The target is RGS13 from Acrasis kona, possibly a single domain of the protein: MTTHRSRSNCIVGRTAIPPLEIMHIIEHPSLVHSLLKLSQQMHSEEYILLLIDIHDYHNSDAYQRLEKASFIYRTYIHPMSPMDVGVSQKTRRDIQRKIFEEEGILSRNVFSELECEVIRCTDDMLSKFKSHPVCVEITNQRMASIGNH

The starting design is a 68-residue minibinder: MSLREILKKLFLSDPFEEFLDYAKSVIEENPGSEESIILQKLLNSPSFQRYFRIASGRRRSYFDDEEE

Modelled complex:
């Protein structure tokens, strides 16, 4: 009697067993907290922190953009940054120019190309996150809650 | 000096300690100046406090609305 109903109630906008995309995880506090813990164990926390900060930047008011972008640059992009993500020199110079040398209101999308590069760097981490016991437990708890158990 | 010029000076410096020394000296020597006021506001901003925690080796903590 229990057939059918369990998986058909998956989250709106996803397949019956939703794939865990990095942007989806970043938007959900409970998932992002668990992903951060895994990333720290894998010594790759800088990628996740950067994606969180780019998301916050993207959602910020125009008056906050210059300050936020400058701190993103200094934290993750500058050659001497404490959490250097290892971007190419071209990417580094392009972002530096956009933030510090061009006039006008800084674009909401100044980090879009960097974001794409960093997301690709998280593919292995995301694969492990899906199978890591912490992620499996959280996913099972959410599936059980949605499945009405 | 404009906010953009201050941020450029701050964030293209090597090492970061040079910026902190610069900012402290401006604040101490010219506390009422426009640059000093901008620097004080910047050093007390959430963005700076987040950067400082990261640079000092602190992990991201429960202070997600931190402010303060």
């Amino acid at each position: 009697m229990t057939t059918h109903r369990s998986r058909s109630n998956c989250i709106v906008g996803r397949t019956a067993i939703p794939p865990l995309e990095i942007m989806h995880i970043i938007e959900h506090p409970s998932l992002v907290h668990s992903l951060l813990k895994l990333s720290q164990q894998m010594h790759s926390e800088e990628y996740i922190l950067l994606l969180i900060d780019i998301h916050d930047y993207h959602n910020s008011d125009a008056y906050q953009r210059l300050e936020k972008a400058s701190f993103i640059y200094r934290t993750y992009i500058h050659p001497m940054s404490p959490m250097d993500v290892g971007v190419s020199q071209k990417t580094r110079r392009d972002i530096q120019r956009k933030i510090f040398e061009e006039e006008g209101i800084l674009s909401r999308n100044v980090f879009s190309e960097l974001e794409c590069e960093v997301i690709r760097c998280t593919d292995d981490m995301l694969s492990k996150f899906k199978s890591h016991p912490v992620c499996v437990e959280i996913t099972n708890q959410r599936m059980a809650s949605i499945g009405n158990h | 000096m404009s906010l953009r010029e201050i941020l450029k000076k701050l964030f293209l410096s090597d090492p970061f300690e040079e910026f902190l020394d610069y900012a402290k000296s401006v604040i101490e020597e010219n506390p009422g100046s426009e640059e000093s006021i901008i620097l004080q506001k910047l050093l007390n901003s959430p963005s700076f406090q987040r950067y400082f925690r990261i640079a000092s080796g602190r992990r991201r903590s429960y202070f997600d609305d931190e402010e303060e």

The site is largely helical. The binder's first helix lies against target L66, E67, S70, F71, Y73, R74, Q96 and F100, while its fourth covers target F71, T75, P82 and M83 and reaches D53. All structures and binding effects here are computational predictions, with no experimental measurement behind them. Every replacement is in the binder, and each trial is compared with the baseline, the best design so far.

What happens with F48H and R50T? The pair is predicted to destabilize the complex severely. In the baseline's fourth helix, F48 rests on target F71 and R50 forms a salt bridge with target D53. Histidine is more polar than phenylalanine, and threonine is short and uncharged, so both contacts may suffer, though the variant cannot be placed reliably enough to check.

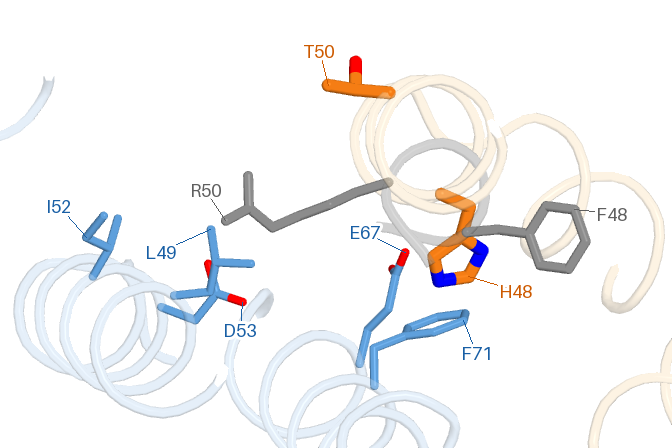
F48H and R50T overlaid on the earlier pose near target D53 and F71, with old side chains gray, new ones orange and target residues blue. Only one of the repeated predictions is pictured each time, with dashes for its possible hydrogen bonds; a bond that most other predictions lack is treated as absent in the text.

How do S47V and Y51H fare? The modelled interaction gets weaker. Binder S47 touches target F71, and its helix neighbour Y51 spreads over target F71, R74, T75 and P82. The variant's position is uncertain, but a smaller histidine ring might cover that patch less fully.

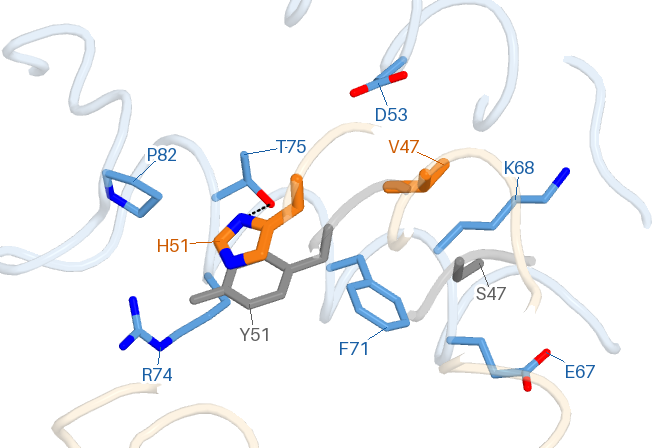
Y51H and S47V with target F71, R74, T75 and P82.

What about L7W with F16Y? This is a predicted loss. Binder L7, in the first helix, fits against target L66, E67 and S70, whereas F16, in the second, only grazes target R74. Tryptophan may be too bulky for the leucine's place, although no dependable arrangement emerges to show it.

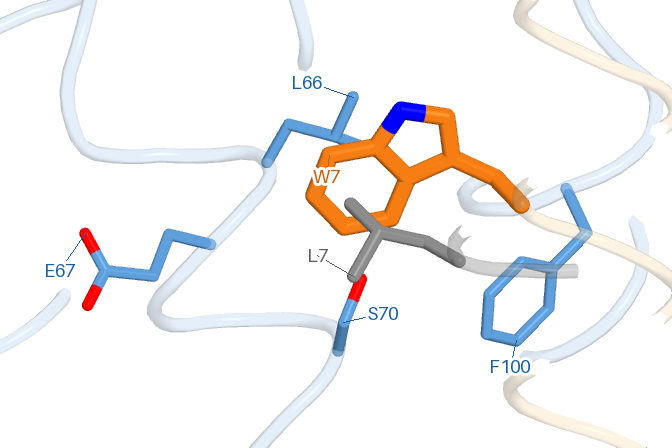
L7W beside target L66, E67, S70 and F100.

Where do R4K and S45R lead? They are predicted to weaken binding greatly, and the binding mode becomes unclear. Binder R4 lies on target L66 and hydrogen-bonds to the backbone of target I99, E102 and G104. Lysine keeps the charge but lacks arginine's broad fan of donors. Meanwhile, the loop residue S45 gives up the hydroxyl that bonds to target E67, so either change could matter.

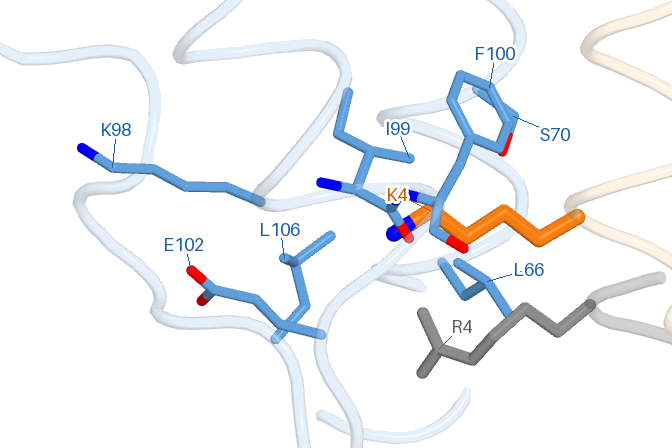
R4K superimposed on the earlier pose, near target L66, I99 and E102.

What is the effect of L7F and R50A? The result is a large predicted loss. A rigid ring replaces the leucine against target L66, E67 and S70, and alanine cannot form the salt bridge to target D53. Both positions have now changed in two losing trials, but without a trustworthy model or a single replacement, their effects remain entangled.

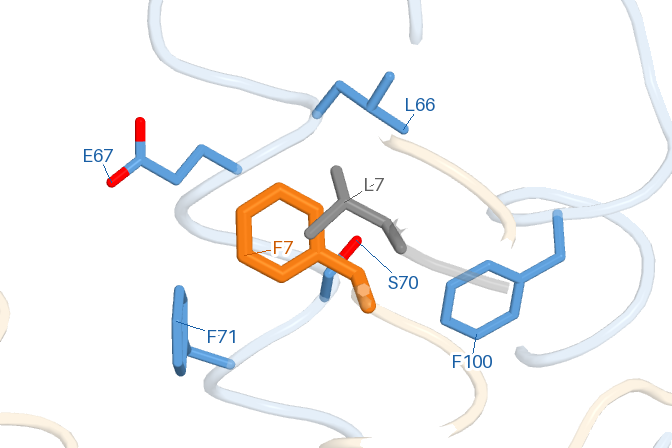
L7F laid onto the earlier pose beside target L66, E67 and S70.

And if the replacements are S47R and Y51F? They are predicted to be strongly deleterious, leaving the binder's placement unresolved. Arginine puts a long, positive side chain where serine meets target F71, perhaps uncomfortably near target K68. Phenylalanine preserves the ring that covers target F71, R74, T75 and P82, but removes its hydroxyl.

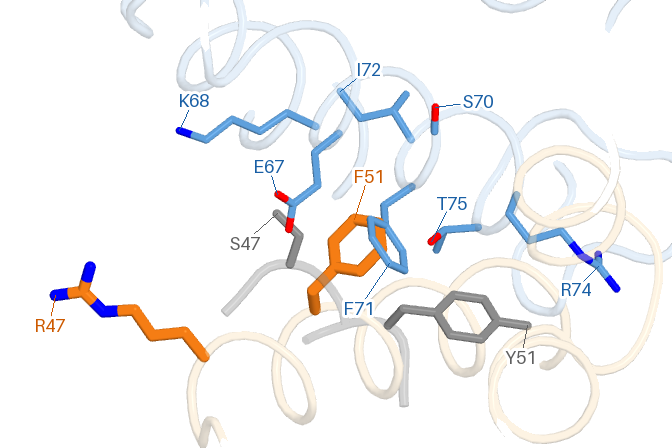
S47R and Y51F overlaid on the earlier pose, with target K68, F71, R74 and T75.

What do D14K and E67L do? They are predicted to stabilize the complex, and both enter the baseline. In the loop after the first helix, binder D14 leans on target M80. K14 keeps that contact and adds a backbone hydrogen bond to target R74, which suggests that the loop settles differently. Binder position 67, in the fifth helix, has no consistent target contact before or after, yet its contribution cannot be excluded.

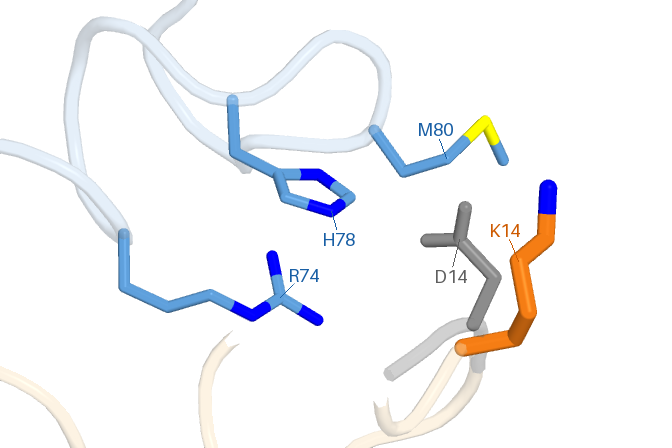
D14K with target R74, H78 and M80.

How does the design respond to R4W and S45R? The modelled interaction gets much weaker, with no clear docking arrangement. Tryptophan could plausibly cover target L66, but it is unlikely to reproduce arginine's bonds to the target backbone. Binder S45 again loses the hydroxyl that bonds to target E67. Since S45R accompanies both changes at position 4, it could account for both losses.

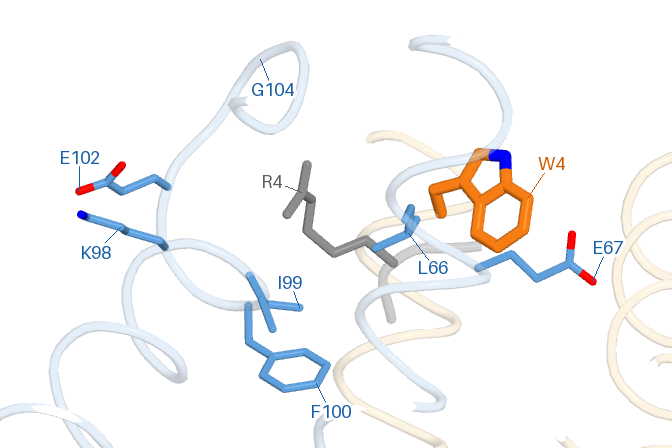
R4W near target L66, I99, E102 and G104.

What follows from F11M and R59W? They are predicted to destabilize the complex substantially. In the current baseline, binder F11 sits on target F100 and makes a backbone hydrogen bond to target H78, while the loop residue R59 just brushes target P82. Flexible methionine may hold the first helix less firmly, or tryptophan may disturb the loop, but the model is too uncertain to say.

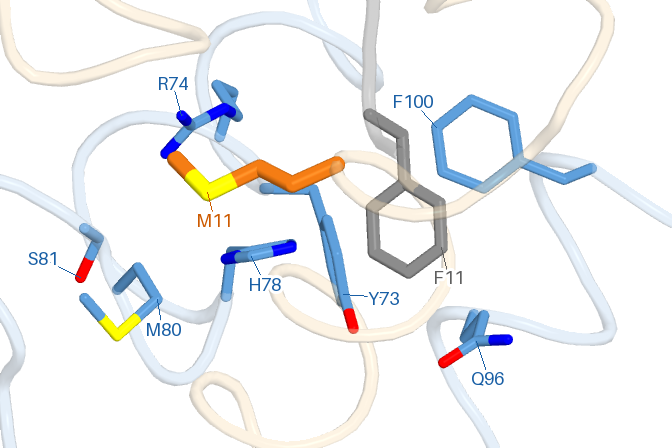
F11M superimposed on the earlier pose, near target Y73, H78 and F100.

What would we expect from S45Y and Y51L? The predicted loss is large, and the binder finds no definite position. Tyrosine retains a hydroxyl at 45, but holds it much farther out than the serine that bonds to target E67. Leucine at 51 remains hydrophobic, yet offers neither a flat ring nor a polar tip to target F71, R74, T75 and P82.

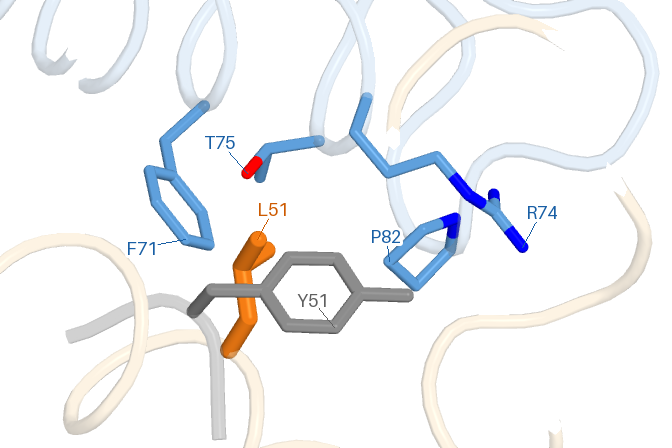
Y51L laid onto the earlier pose with target F71, R74, T75 and P82.

How about F11V with F63L? This pair is predicted to strengthen binding and is carried forward. V11 keeps phenylalanine's contact with target F100 and the backbone bond to target H78, and adds packing against target S70 and Y73. Binder position 63, in the fifth helix, makes no lasting target contact in either form.

The neighbours adjust too. Binder L7 gains contacts with target E67 and F100, R4 trades a bond to the backbone of target G104 for one to F100, and K14 loses its bond to target R74. A compact side chain may let the first helix sit more snugly, though the gain belongs to the pair.

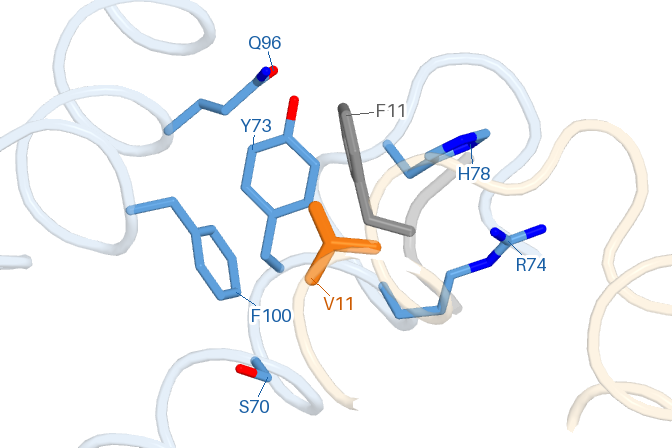
F11V among target S70, Y73, H78 and F100.

What comes of L10F and Y51F? They are predicted to be highly deleterious, and no reliable complex emerges. Binder L10, in the first helix, lies against target F71 and R74, with a backbone bond to the latter. Y51 touches those same residues, so enlarging one side chain while removing the other's hydroxyl may upset a shared patch.

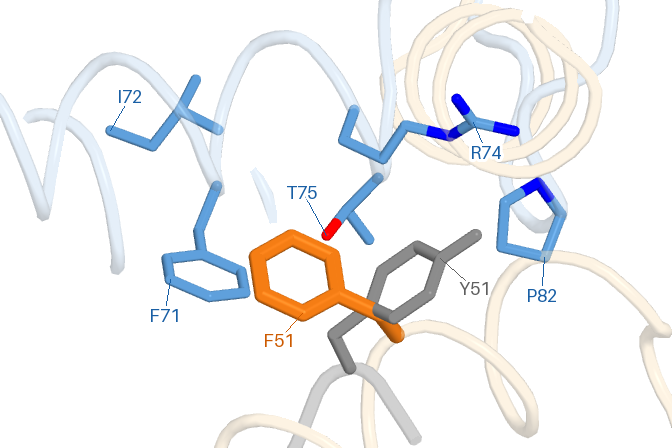
Y51F overlaid on the earlier pose beside target F71, R74, T75 and P82.

What if Y51F comes with A55M? Binding is predicted to weaken sharply, again without a settled pose. Binder A55, in the fourth helix, touches target P82, where methionine may be too long. Still, Y51F has now accompanied three different partners in large losses, which suggests that the tyrosine hydroxyl matters.

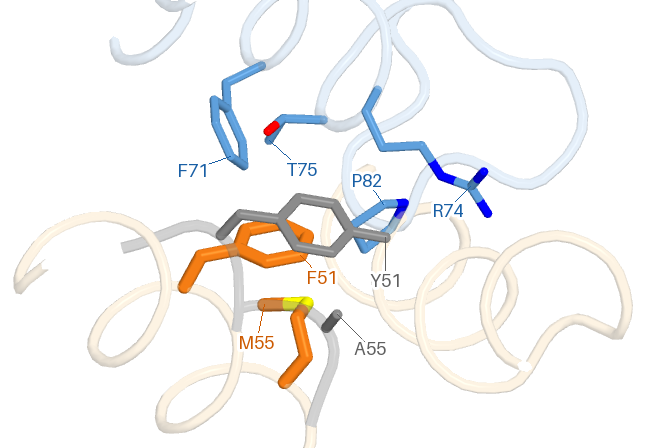
Y51F and A55M superimposed on the earlier pose, near target F71, T75 and P82.

How does L10F fare alongside S47H? The combination is predicted to be beneficial and becomes the baseline. F10 keeps the packing and backbone bond to target R74 but leaves target F71. H47 retains serine's contact with target F71 and extends to target K68, so a moderately sized polar ring seems to suit this spot. Elsewhere, binder L7 lets go of target F100, and binder F16 of target R74.

L10F is therefore acceptable in this setting, which casts further suspicion on Y51F in their joint trial.

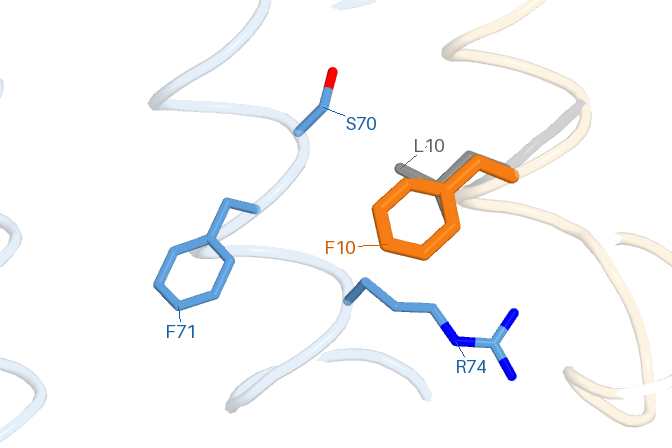
L10F beside target S70, F71 and R74.

What happens on restoring two original residues with V11F and H47S? The modelled interaction gets far weaker. Binder V11 lies against target S70, Y73 and F100 and has backbone bonds to target R74 and H78, but F11 keeps only the F100 contact. S47 still touches target F71 while falling short of K68. Both parts of the interface thin out, which probably explains the loss.

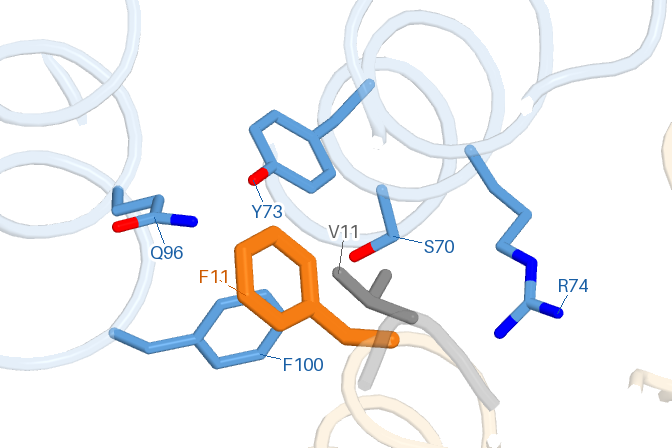
V11F with target S70, Y73, R74 and F100.

And what of V11F with H47N? It brings a large predicted loss. Here F11 packs broadly, on target S70, Y73, Q96 and F100, yet the backbone bonds to target R74 and H78 are again missing. N47 stays on target F71 and exchanges the K68 contact for a hydrogen bond to target E67. Broad packing by the ring apparently does not compensate, although the lost histidine could also be responsible.

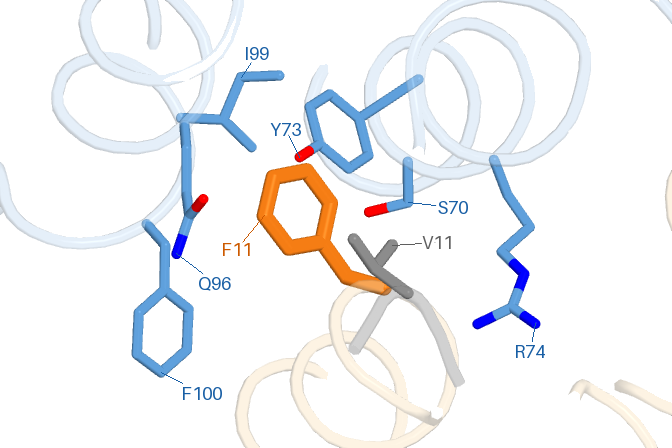
V11F among target S70, Y73, Q96 and F100.

What do Y62R and E66L bring? They are predicted to destabilize the complex greatly, leaving its geometry in doubt. In the fifth helix, binder Y62 rests on target L49, a greasy partner that probably suits a ring better than a charge. Binder E66 has no regular target contact, so the contacts cannot explain any effect of replacing it.

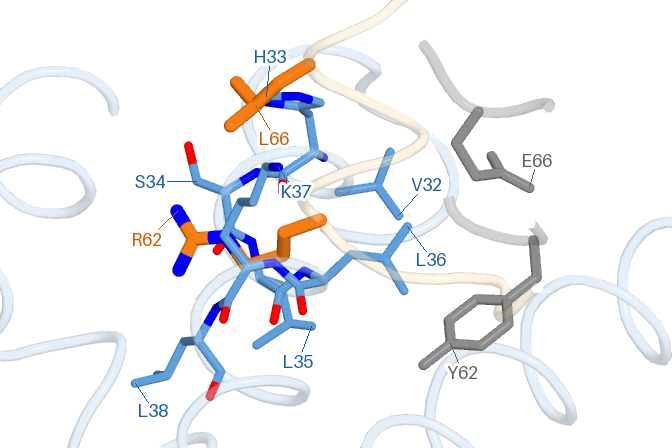
Y62R and E66L laid onto the earlier pose, with target H33, L36 and K37.

How do K8Y and Y62N turn out? The pair is predicted to be severely deleterious and yields no convincing placement. Binder K8, in the first helix, lies on target F100, presumably through its flexible hydrocarbon stem, which a stiff tyrosine may not imitate. Small, polar asparagine offers target L49 little to pack against, so the lost ring at 62 is again a candidate.

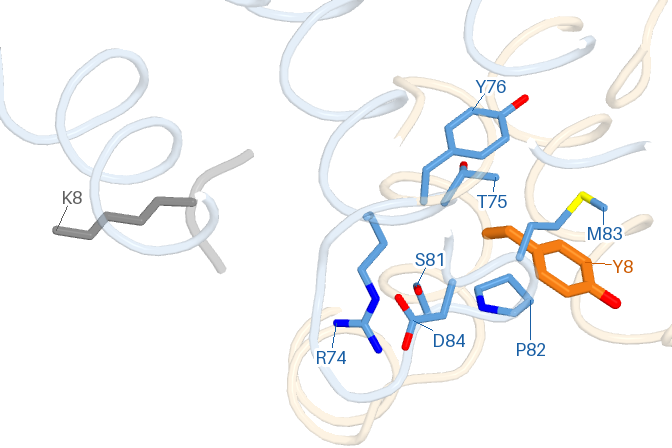
K8Y overlaid on the earlier pose, with target R74, T75, P82 and M83.

What is the outcome of V11E and H47R? Binding is predicted to weaken drastically, and the binder's orientation is undetermined. Glutamate brings a charge to valine's place against target S70, Y73 and F100, where shedding water would likely be costly. Arginine replaces the histidine on target K68 and F71, and might be repelled by the lysine.

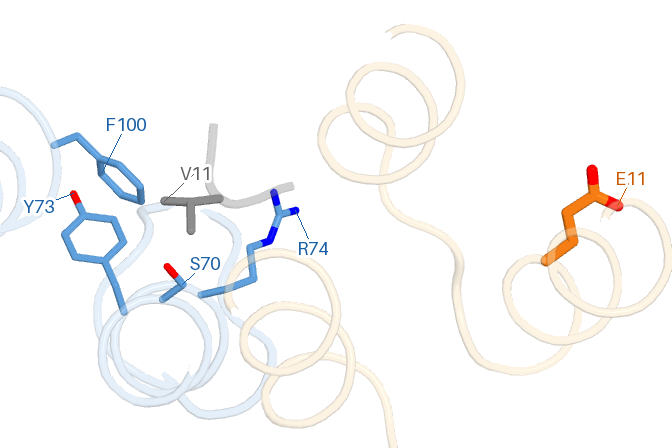
V11E superimposed on the earlier pose among target S70, Y73, R74 and F100.

The best design overall carries L10F, F11V, D14K, S47H, F63L and E67L. It has a confidently modelled interface and is predicted to bind far better than the start: MSLREILKKFVLSKPFEEFLDYAKSVIEENPGSEESIILQKLLNSPHFQRYFRIASGRRRSYLDDELE

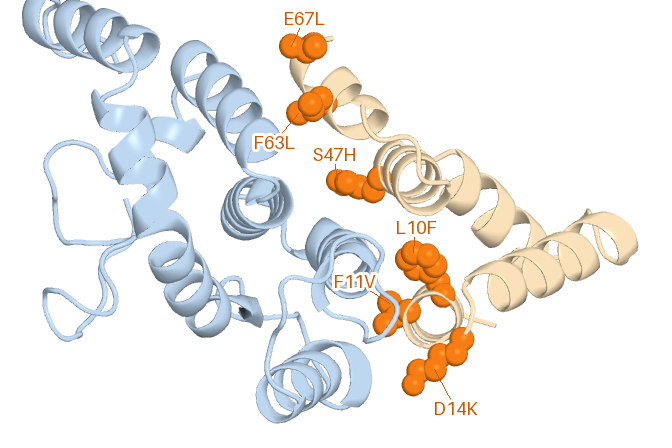
The whole final complex, with the target pale blue, the binder pale orange and side chains that differ from the start as orange spheres.

What, then, does this target want from a binder? The predictions favor two main contact regions, with the caution that replacements always come in pairs. In the binder's first helix, they favor arginine at 4 to reach the backbone of target I99, leucine at 7 against target L66, E67 and S70, and a compact hydrophobic valine at 11 against target S70, Y73 and F100. Binder F10, V11 and S13 make backbone bonds to target R74, while lysines at 8 and 14 lie on target F100 and on H78 and M80, respectively.

In the fourth helix, they favor histidine at 47 against target K68 and F71, arginine at 50 for target D53, and isoleucine at 54 over target T75, P82 and M83. Tyrosine at 51 offers both a packing ring and a hydroxyl, and it hydrogen-bonds to target R74 in the final model. The fifth helix adds a nonpolar edge, with binder Y62 on target L49 and binder L63 and L67 now reaching target Q40 and H33.

The predictions argue against large rings at 7, a charge or a return to phenylalanine at 11, arginine at 47, and giving up R4, S45, R50, Y51 or Y62. Even mild-looking swaps, such as arginine to lysine or tyrosine to phenylalanine, deserve care where the original polar group may be holding the target.